# Editing an antibody against a CDGSH zinc finger protein

The starting design is an antibody Fv that sits on its target, a bacterial iron-binding zinc finger CDGSH type domain-containing protein, mainly through its heavy-chain loops.

Target: MTPVVEIKVRDHGPYKVTGPVRLIDAEGNTFDVGDGPIALCRCGWSKTKPFCDRTHREEGFESCERASD

Starting design: VH: QVQLQQSGPRLVRPSQTLSLTCAISGDSITSLFILWSWIRQSPSRGLEWLGRTYYVHQWQNDYAVSVKSRITVNPDTSRNQFTLQLNSVTPEDTALYYCARGDSTDYSVSFAYWGQGTLVTVSS VL: QSALTQPASVSGSPGQSITISCTGTSSDIGRGNYVSWYQQHPDKAPKVLLYDVSKRPSGVSSRFSGSKSGNTASLTISGLQAEDQADYHCSSEARGNQIVFGGGTKLTVL

Here is the predicted structure of the unmutated complex.
């Protein structure tokens, strides 16, 4: 099977994306994301959006998301 | 298996720059959520974190307030290592210097891997 | 200074339990940041005992346990043994992306 791209919702933190992705902006242009896992901002306060820069830790972002009930 | 190997001179004269290198094996210096750190220890001040470098889609640095004006921590991706440069040293900078791998969990930063330590003496 | 406060020394007899405290402020432990604990024998680098307040890495004895309440974290060592005689350090991440350590606690086993 082709590996599935994994997106982990970290507690109080970013989306961690593992696997091959192409990240594009609203005009279709591609971000340079390299070959390794990437961290996408979930808190909305990163100074390097759309990427995480640890601002969620400094600002005390709180979010624990669970898929199950 | 992750290992950290330190190198650098052990005697530095006052007012000069202290330079140390930490070579990483068993991990990549660009590993996500890993904070490559320098920590020193002296009898009078105990363990003292100095600063770190880490890659989160671009290189970031954080430095301890006490040394912020004098410190630089630089990554070297081609050699998978990172350096400490501490300028304008005084005898107060005499300490045992460690590099360490900081693992940023969802809740804390912990240091499970340490270099062997380098005792640096600042003396004329 | 935002250093974490630990007792300078504690002592106990073999088989007893002891607790080492680590007290911070609203800028570090009180922000909800979790504490790590390190054991250090003479002439050795620190060895992590606990992270995220109470989680043990593989190979660390279950005699070591941790808790946190408000601005204070605690390390408890049960069934005290001679080899537990060492220095113990706590650490947290404080405001401004600063890592802070406690002053260290010397544990003597009598």
């Amino acid at each position: 099977m082709t590996p599935v791209v994994e997106i982990k919702v970290r507690d109080h933190g970013p989306y961690k994306v593992t696997g091959p992705v192409r990240l594009i902006d609203a005009e279709g242009n591609t971000f340079d994301v390299g070959d390794g896992p990437i961290a996408l901002c979930r808190c909305g306060w990163s100074k390097t959006k759309p990427f995480c820069d640890r601002t969620h830790r400094e600002e005390g972002f709180e979010s624990c998301e669970r898929a199950s009930d | 298996q992750v290992q950290l190997q330190q190198s650098g001179p052990r005697l530095v004269r006052p007012s000069q720059t202290l330079s140390l290198t930490c070579a990483i094996s068993g991990d990549s210096i660009t590993s996500l959520f890993i904070l490559w750190s320098w920590i020193r220890q002296s009898p009078s001040r105990g363990l003292e974190w100095l600063g770190r470098t880490y890659y989160v889609h671009q290189w970031q640095n954080d430095y301890a307030v006490s040394v912020k004006s004098r410190i630089t921590v630089n990554p070297d991706t081609s050699r998978n290592q990172f350096t400490l440069q501490l300028n304008s040293v005084t005898p107060e900078d005499t300490a045992l210097y460690y590099c360490a791998r900081g693992d940023s969990t969802d809740y804390s930063v912990s240091f499970a891997y340490w270099g062997q330590g380098t005792l640096v003496t600042v003396s004329s | 200074q935002s250093a974490l406060t630990q007792p300078a020394s504690v002592s106990g007899s073999p088989g007893q339990s002891i607790t080492i405290s680590c007290t911070g402020t609203s800028s570090d432990i009180g922000r909800g940041n979790y504490v790590s604990w390190y054991q250090q024998h003479p002439d050795k680098a620190p060895k992590v005992l606990l992270y995220d307040v109470s989680k043990r890495p593989s190979g660390v004895s279950s005699r070591f346990s941790g808790s946190k309440s408000g601005n204070t974290a605690s390390l408890t060592i049960s069934g005290l043994q001679a080899e537990d005689q060492a220095d113990y350090h706590c650490s947290s991440e404080a405001r401004g992306n600063q890592i802070v350590f406690g002053g260290g606690t010397k544990l003597t086993v009598l």

Binder residues are marked heavy or light, and numbering runs sequentially along each chain. CDR-H1 lies against a strand surface around target P14 and A39, and CDR-H2 meets the loop from target F51 to R54. CDR-H3 reaches target R10 to H12 as well as R54, while the light chain meets target R54, R57 and E58. All structures and outcomes here are computed, not measured, so real binding may differ.

Each variant is compared with the incumbent, the best design so far.

## 1. Heavy S104R

Heavy S104 hydrogen-bonds to target R54 and, through its backbone, to R10. How does S104R compare with the incumbent in affinity?

It is predicted to fall far short. No reliable binding position emerges, but a long, positive side chain probably fits poorly among the target's arginines.

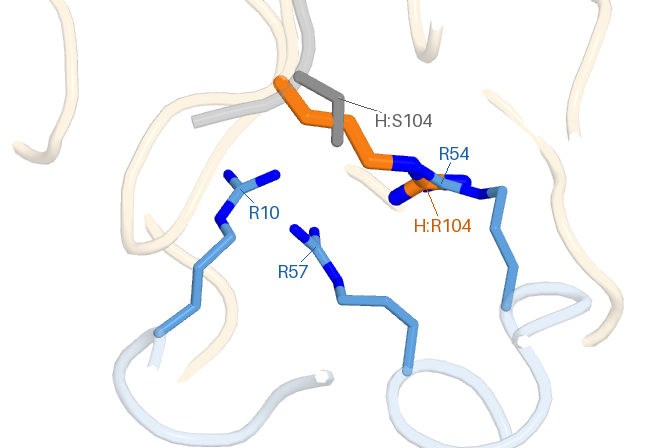
Heavy S104R is overlaid on the incumbent's pose, with the old side chain gray, the new one orange and target R10, R54 and R57 blue. The close-ups each come from a single predicted structure, whose polar contacts are dashed; the description keeps to bonds found in a majority of the models.

## 2. Heavy V109Y

Heavy V109, in CDR-H3, only grazes target R54. Imagine a tyrosine there: how would affinity compare?

Predicted affinity is much lower. The binder's placement becomes uncertain, perhaps because the ring needs more room than valine leaves.

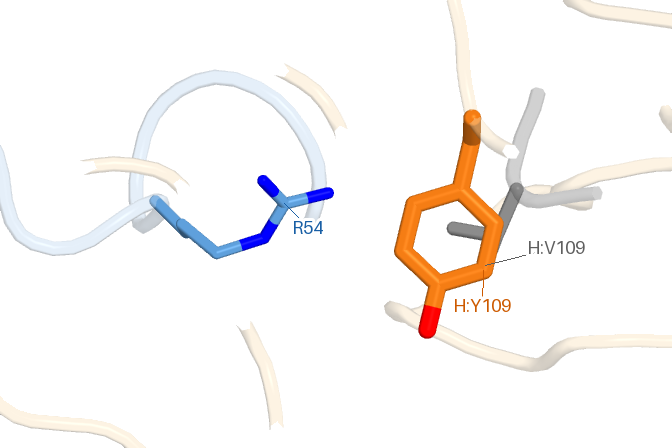
Heavy V109Y is shown beside target R54.

## 3. Heavy L32F

Heavy L32, in CDR-H1, rests against target K16, P37, I38 and A39. Does L32F bind less or more avidly?

Less avidly, by prediction. Its contacts are unresolved, though a rigid ring may follow this surface less well than the smaller leucine.

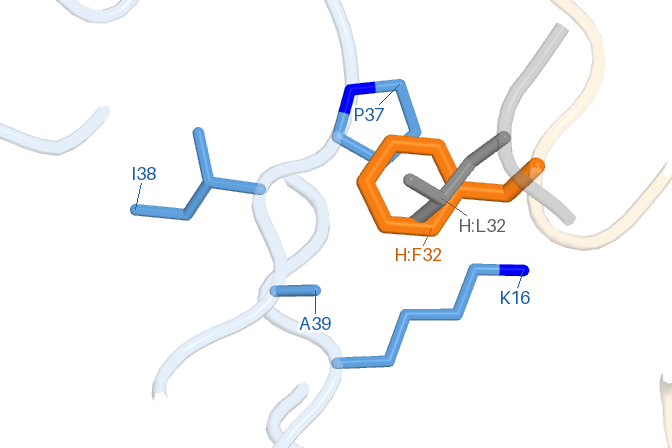
Heavy L32F appears with target K16, P37, I38 and A39.

## 4. Heavy H57L

Heavy H57, in CDR-H2, leans on target F51. How does H57L measure up to the incumbent?

Its computed affinity falls far short, and no dependable arrangement is found. Histidine's flat, polar ring may offer a fit that a branched hydrocarbon cannot.

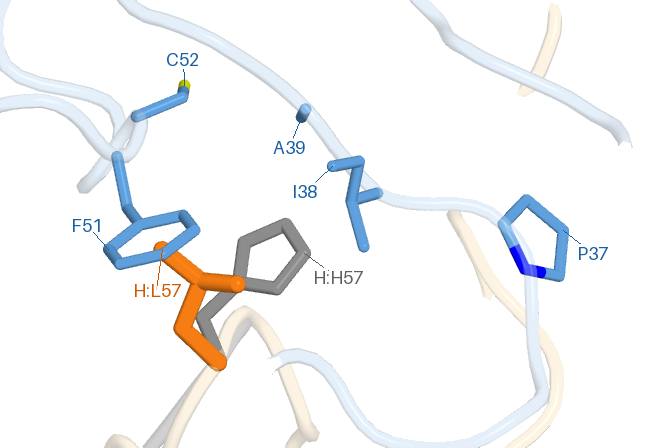
Heavy H57L is overlaid on the incumbent's pose near target I38, A39 and F51.

## 5. Heavy Y107Q

Heavy Y107, in CDR-H3, hydrogen-bonds to target D11 and lies against D11 and H12. If it becomes glutamine, what happens to affinity?

Expected affinity is lower, with the new contacts uncertain. Glutamine can hydrogen-bond but probably lacks tyrosine's reach and broad surface.

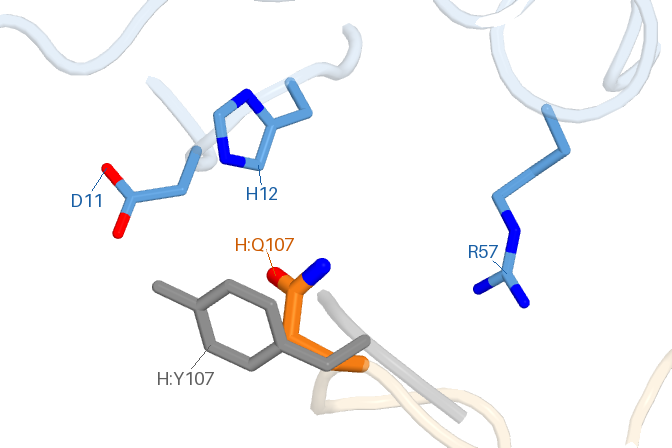
Heavy Y107Q is overlaid on the incumbent's pose with target D11, H12 and R57.

## 6. Heavy Y107F

Heavy Y107F keeps the ring that meets target D11 and H12 but removes its hydroxyl. Is binding less or more avid?

It is predicted to be less avid, again without a trustworthy placement. Together, the two substitutions suggest that this site uses both ring and hydroxyl.

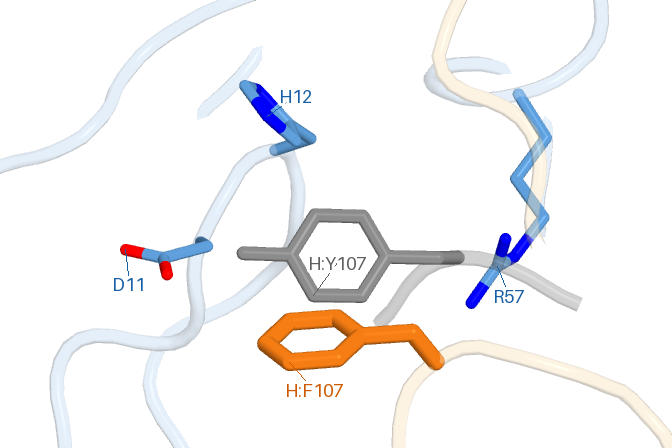
Heavy Y107F is shown with target D11, H12 and R57.

## 7. Heavy Q60F

Heavy Q60, in CDR-H2, brushes target T48 and D53. How does Q60F compare with the incumbent?

It falls short in predicted affinity. The complex is too uncertain for its contacts to explain why.

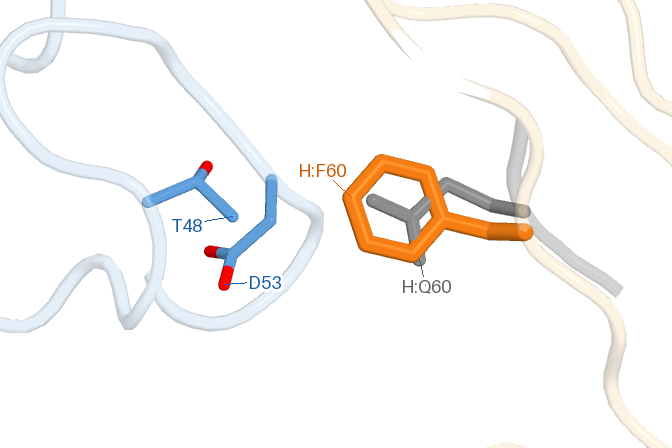
Heavy Q60F appears beside target T48 and D53.

## 8. Heavy S104D

Imagine aspartate in place of heavy S104, the CDR-H3 serine that hydrogen-bonds to target R10 and R54. How would affinity compare?

Predicted affinity is much higher, and this variant becomes the incumbent. Heavy D104 keeps the backbone bond to target R10 and forms a salt bridge with target R54, which also gains a hydrogen bond from light N97. Charge matching is the likely reason, since a positive side chain here has the opposite effect.

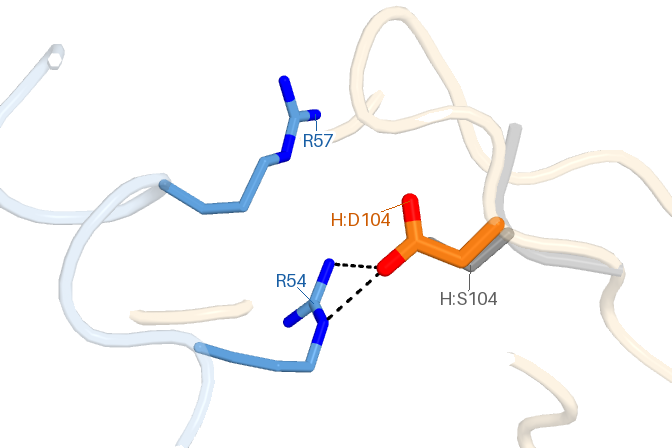
Heavy S104D is shown with target R54 and R57.

## 9. Heavy D106Y

In the new incumbent, heavy D106 of CDR-H3 forms a salt bridge with target R10, touches and hydrogen-bonds to H56, and bonds through its backbone to R57. Does D106Y bind less or more avidly?

Far less avidly, as modelled. Tyrosine lies against target K8 and R10 and hydrogen-bonds to K8. That seems a poor exchange for a charge pair and the links to the target's helix.

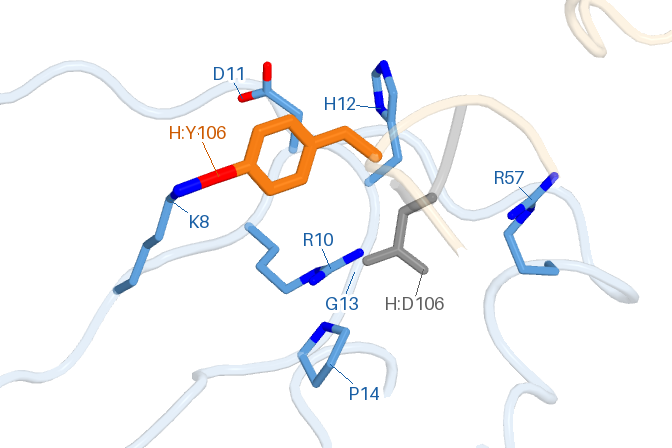
Heavy D106Y appears among target residues including K8, R10, D11 and R57.

## 10. Heavy Y54V

Heavy Y54, in CDR-H2, lies against target R54. How does Y54V stand against the incumbent?

It falls short in computed affinity. Valine makes no lasting target contact, and light N97 loses its bond to target R54. Heavy F33 trades target K16 for C52, while light Y34 and E93 settle against target R57. Valine is probably too short to support R54 as the ring does.

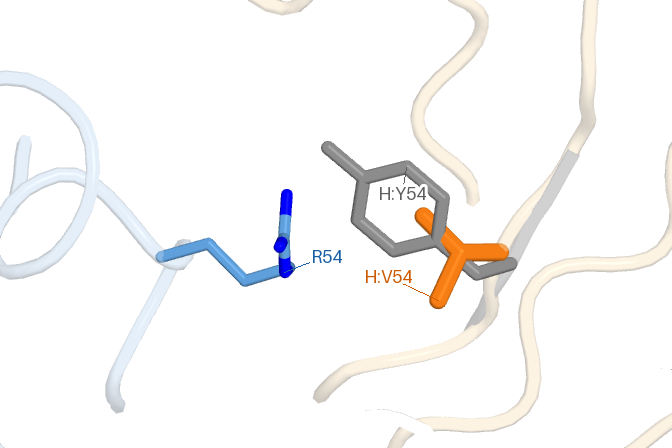
Heavy Y54V is shown beside target R54.

## 11. Heavy T105R

Heavy T105, in CDR-H3, now only skims target R10 and D11. Suppose it becomes arginine: how would affinity change?

Expected affinity is much lower. Heavy R105 makes backbone hydrogen bonds to target R10 and R57. Light R31 gains a salt bridge with target E62 and light N97 a bond to target E58, but light R95 and G96 lose their hydrogen bonds to E58. Added positive charge near the target's arginines may outweigh the new bonds.

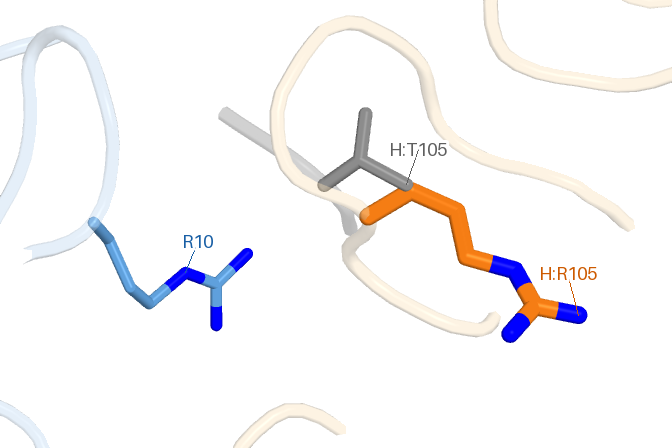
Heavy T105R appears with target R10.

## 12. Heavy S108E

Heavy S108, in CDR-H3, has only slight contact with target R57. Does S108E bind less or more avidly?

Far less avidly, in a prediction that leaves the binder's position unsettled. Glutamate may crowd or distort the loop, so a nearby arginine does not guarantee that an acid helps.

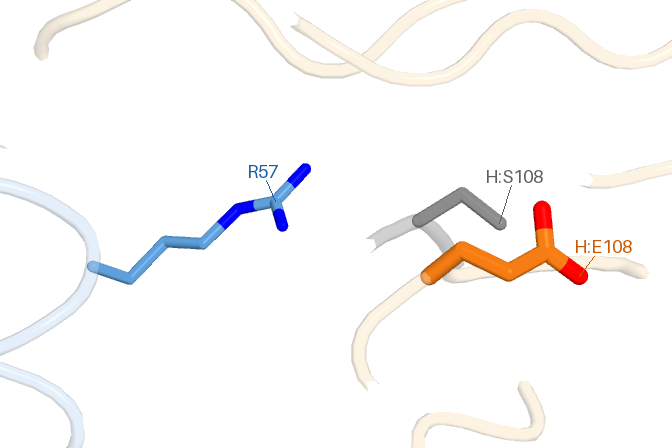
Heavy S108E is shown beside target R57.

## 13. Heavy H57L

With heavy D104 present, heavy H57 still rests on target F51. How does H57L compare in this setting?

It again falls far short in predicted affinity, with no reliable contacts to inspect. The repeat suggests that histidine supplies something leucine lacks in either background.

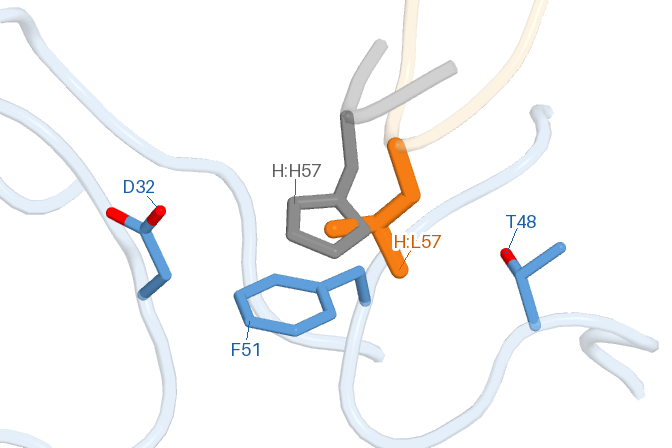
Heavy H57L appears with target D32, T48 and F51.

## 14. Heavy V56L

Heavy V56, in CDR-H2, touches target C52. Imagine leucine instead: how would affinity compare?

Modelled affinity is higher, and the edit joins heavy S104D in the incumbent. Leucine spans target C52, D53 and R54, although light R95 loses its hydrogen bond to the backbone of target E58. The longer side chain probably covers the target loop more fully.

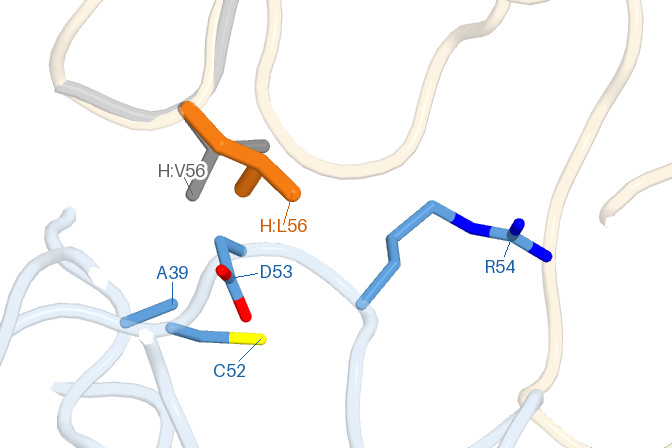
Heavy V56L is shown with target A39, C52, D53 and R54.

## 15. Heavy Q60F

Heavy Q60 now just grazes target D53. Made in this incumbent, does Q60F bind less or more avidly?

More avidly, by prediction, and the edit is carried forward. The ring rests against target D53, while target E58 loses a hydrogen bond from light R31 and a salt bridge with light R95. Since the same edit sets back the starting design, heavy D104, L56 or both may position the ring to make useful contact.

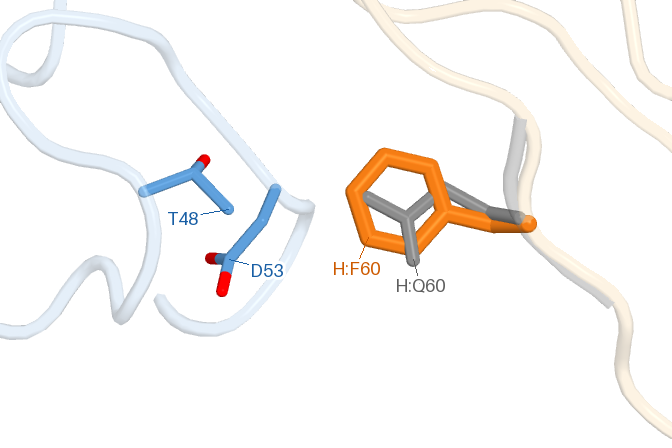
Heavy Q60F is shown near target T48 and D53.

## 16. Light N97H

Light N97, in CDR-L3, hydrogen-bonds to target R54 and, through its backbone, to E58. How does N97H compare with the incumbent?

It matches closely in predicted affinity and is not kept. Histidine preserves both bonds and adds close contact with the same residues, which apparently contributes little.

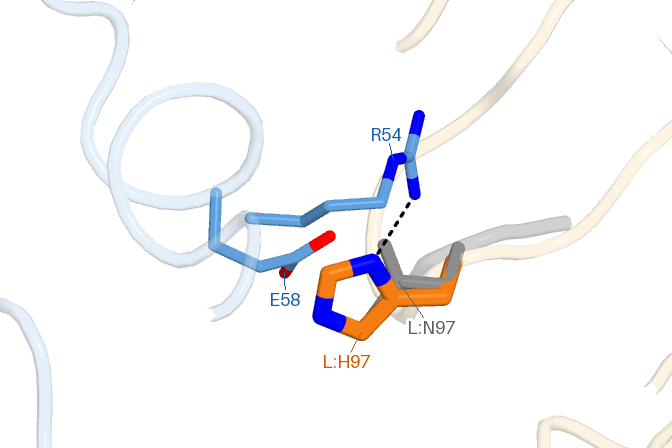
Light N97H appears with target R54 and E58.

## 17. Heavy R52L

Heavy R52, in CDR-H2, sits near target R54, which is also positive. With leucine in its place, how would affinity compare?

Computed affinity is lower. Leucine finds no stable contact, and target R54 loses its interactions with heavy L56 and light N97. Heavy Y54 and light R31 gain hydrogen bonds to the target backbone at D53 and E58, respectively. Despite its charge, heavy R52 may help organize the site.

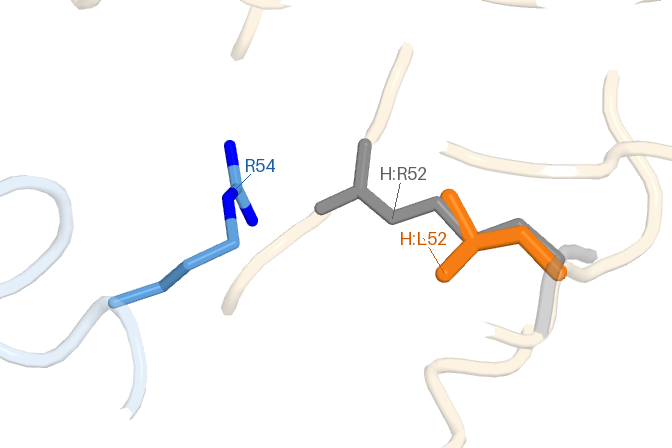
Heavy R52L is shown beside target R54.

## What the target wants

The best design carries heavy V56L, Q60F and S104D. It is predicted to bind far better than the start, with a confidently modelled interface.

Final design: VH: QVQLQQSGPRLVRPSQTLSLTCAISGDSITSLFILWSWIRQSPSRGLEWLGRTYYLHQWFNDYAVSVKSRITVNPDTSRNQFTLQLNSVTPEDTALYYCARGDDTDYSVSFAYWGQGTLVTVSS VL: QSALTQPASVSGSPGQSITISCTGTSSDIGRGNYVSWYQQHPDKAPKVLLYDVSKRPSGVSSRFSGSKSGNTASLTISGLQAEDQADYHCSSEARGNQIVFGGGTKLTVL

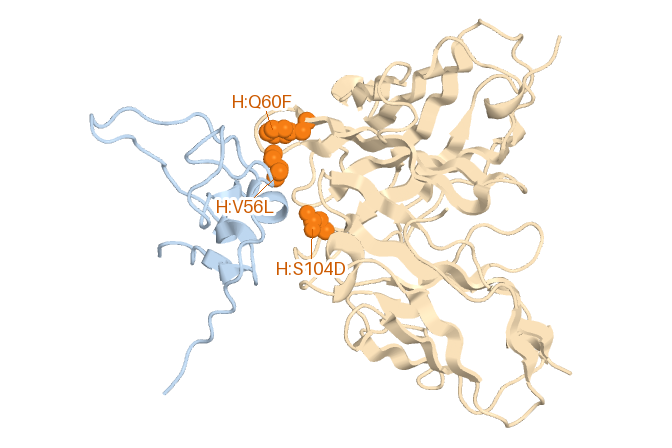
The final complex shows the target in pale blue and the binder in pale orange, with side chains that differ from the start as orange spheres.

The predictions favor well-placed acids facing the target's arginines: heavy D104 pairs with target R54, heavy D106 with target R10, and light E93 with target R54 and R57. Heavy L35 and Y54 also flank target R54, and either asparagine or histidine at light 97 can hydrogen-bond to it.

Along the target loop from F51 to R54, they favor histidine at heavy 57, leucine at heavy 56 and, with the other two retained edits present, phenylalanine at heavy 60. Nonpolar heavy L32 and F33 cover the strand surface, while heavy Y107 offers a ring and hydroxyl at target D11 and H12.

They disfavor arginine at heavy 104 or 105, glutamate at heavy 108, tyrosine at heavy 106 or 109, phenylalanine at heavy 32, and valine at heavy 54. They also favor keeping heavy R52 over leucine, even though it sits beside a like charge.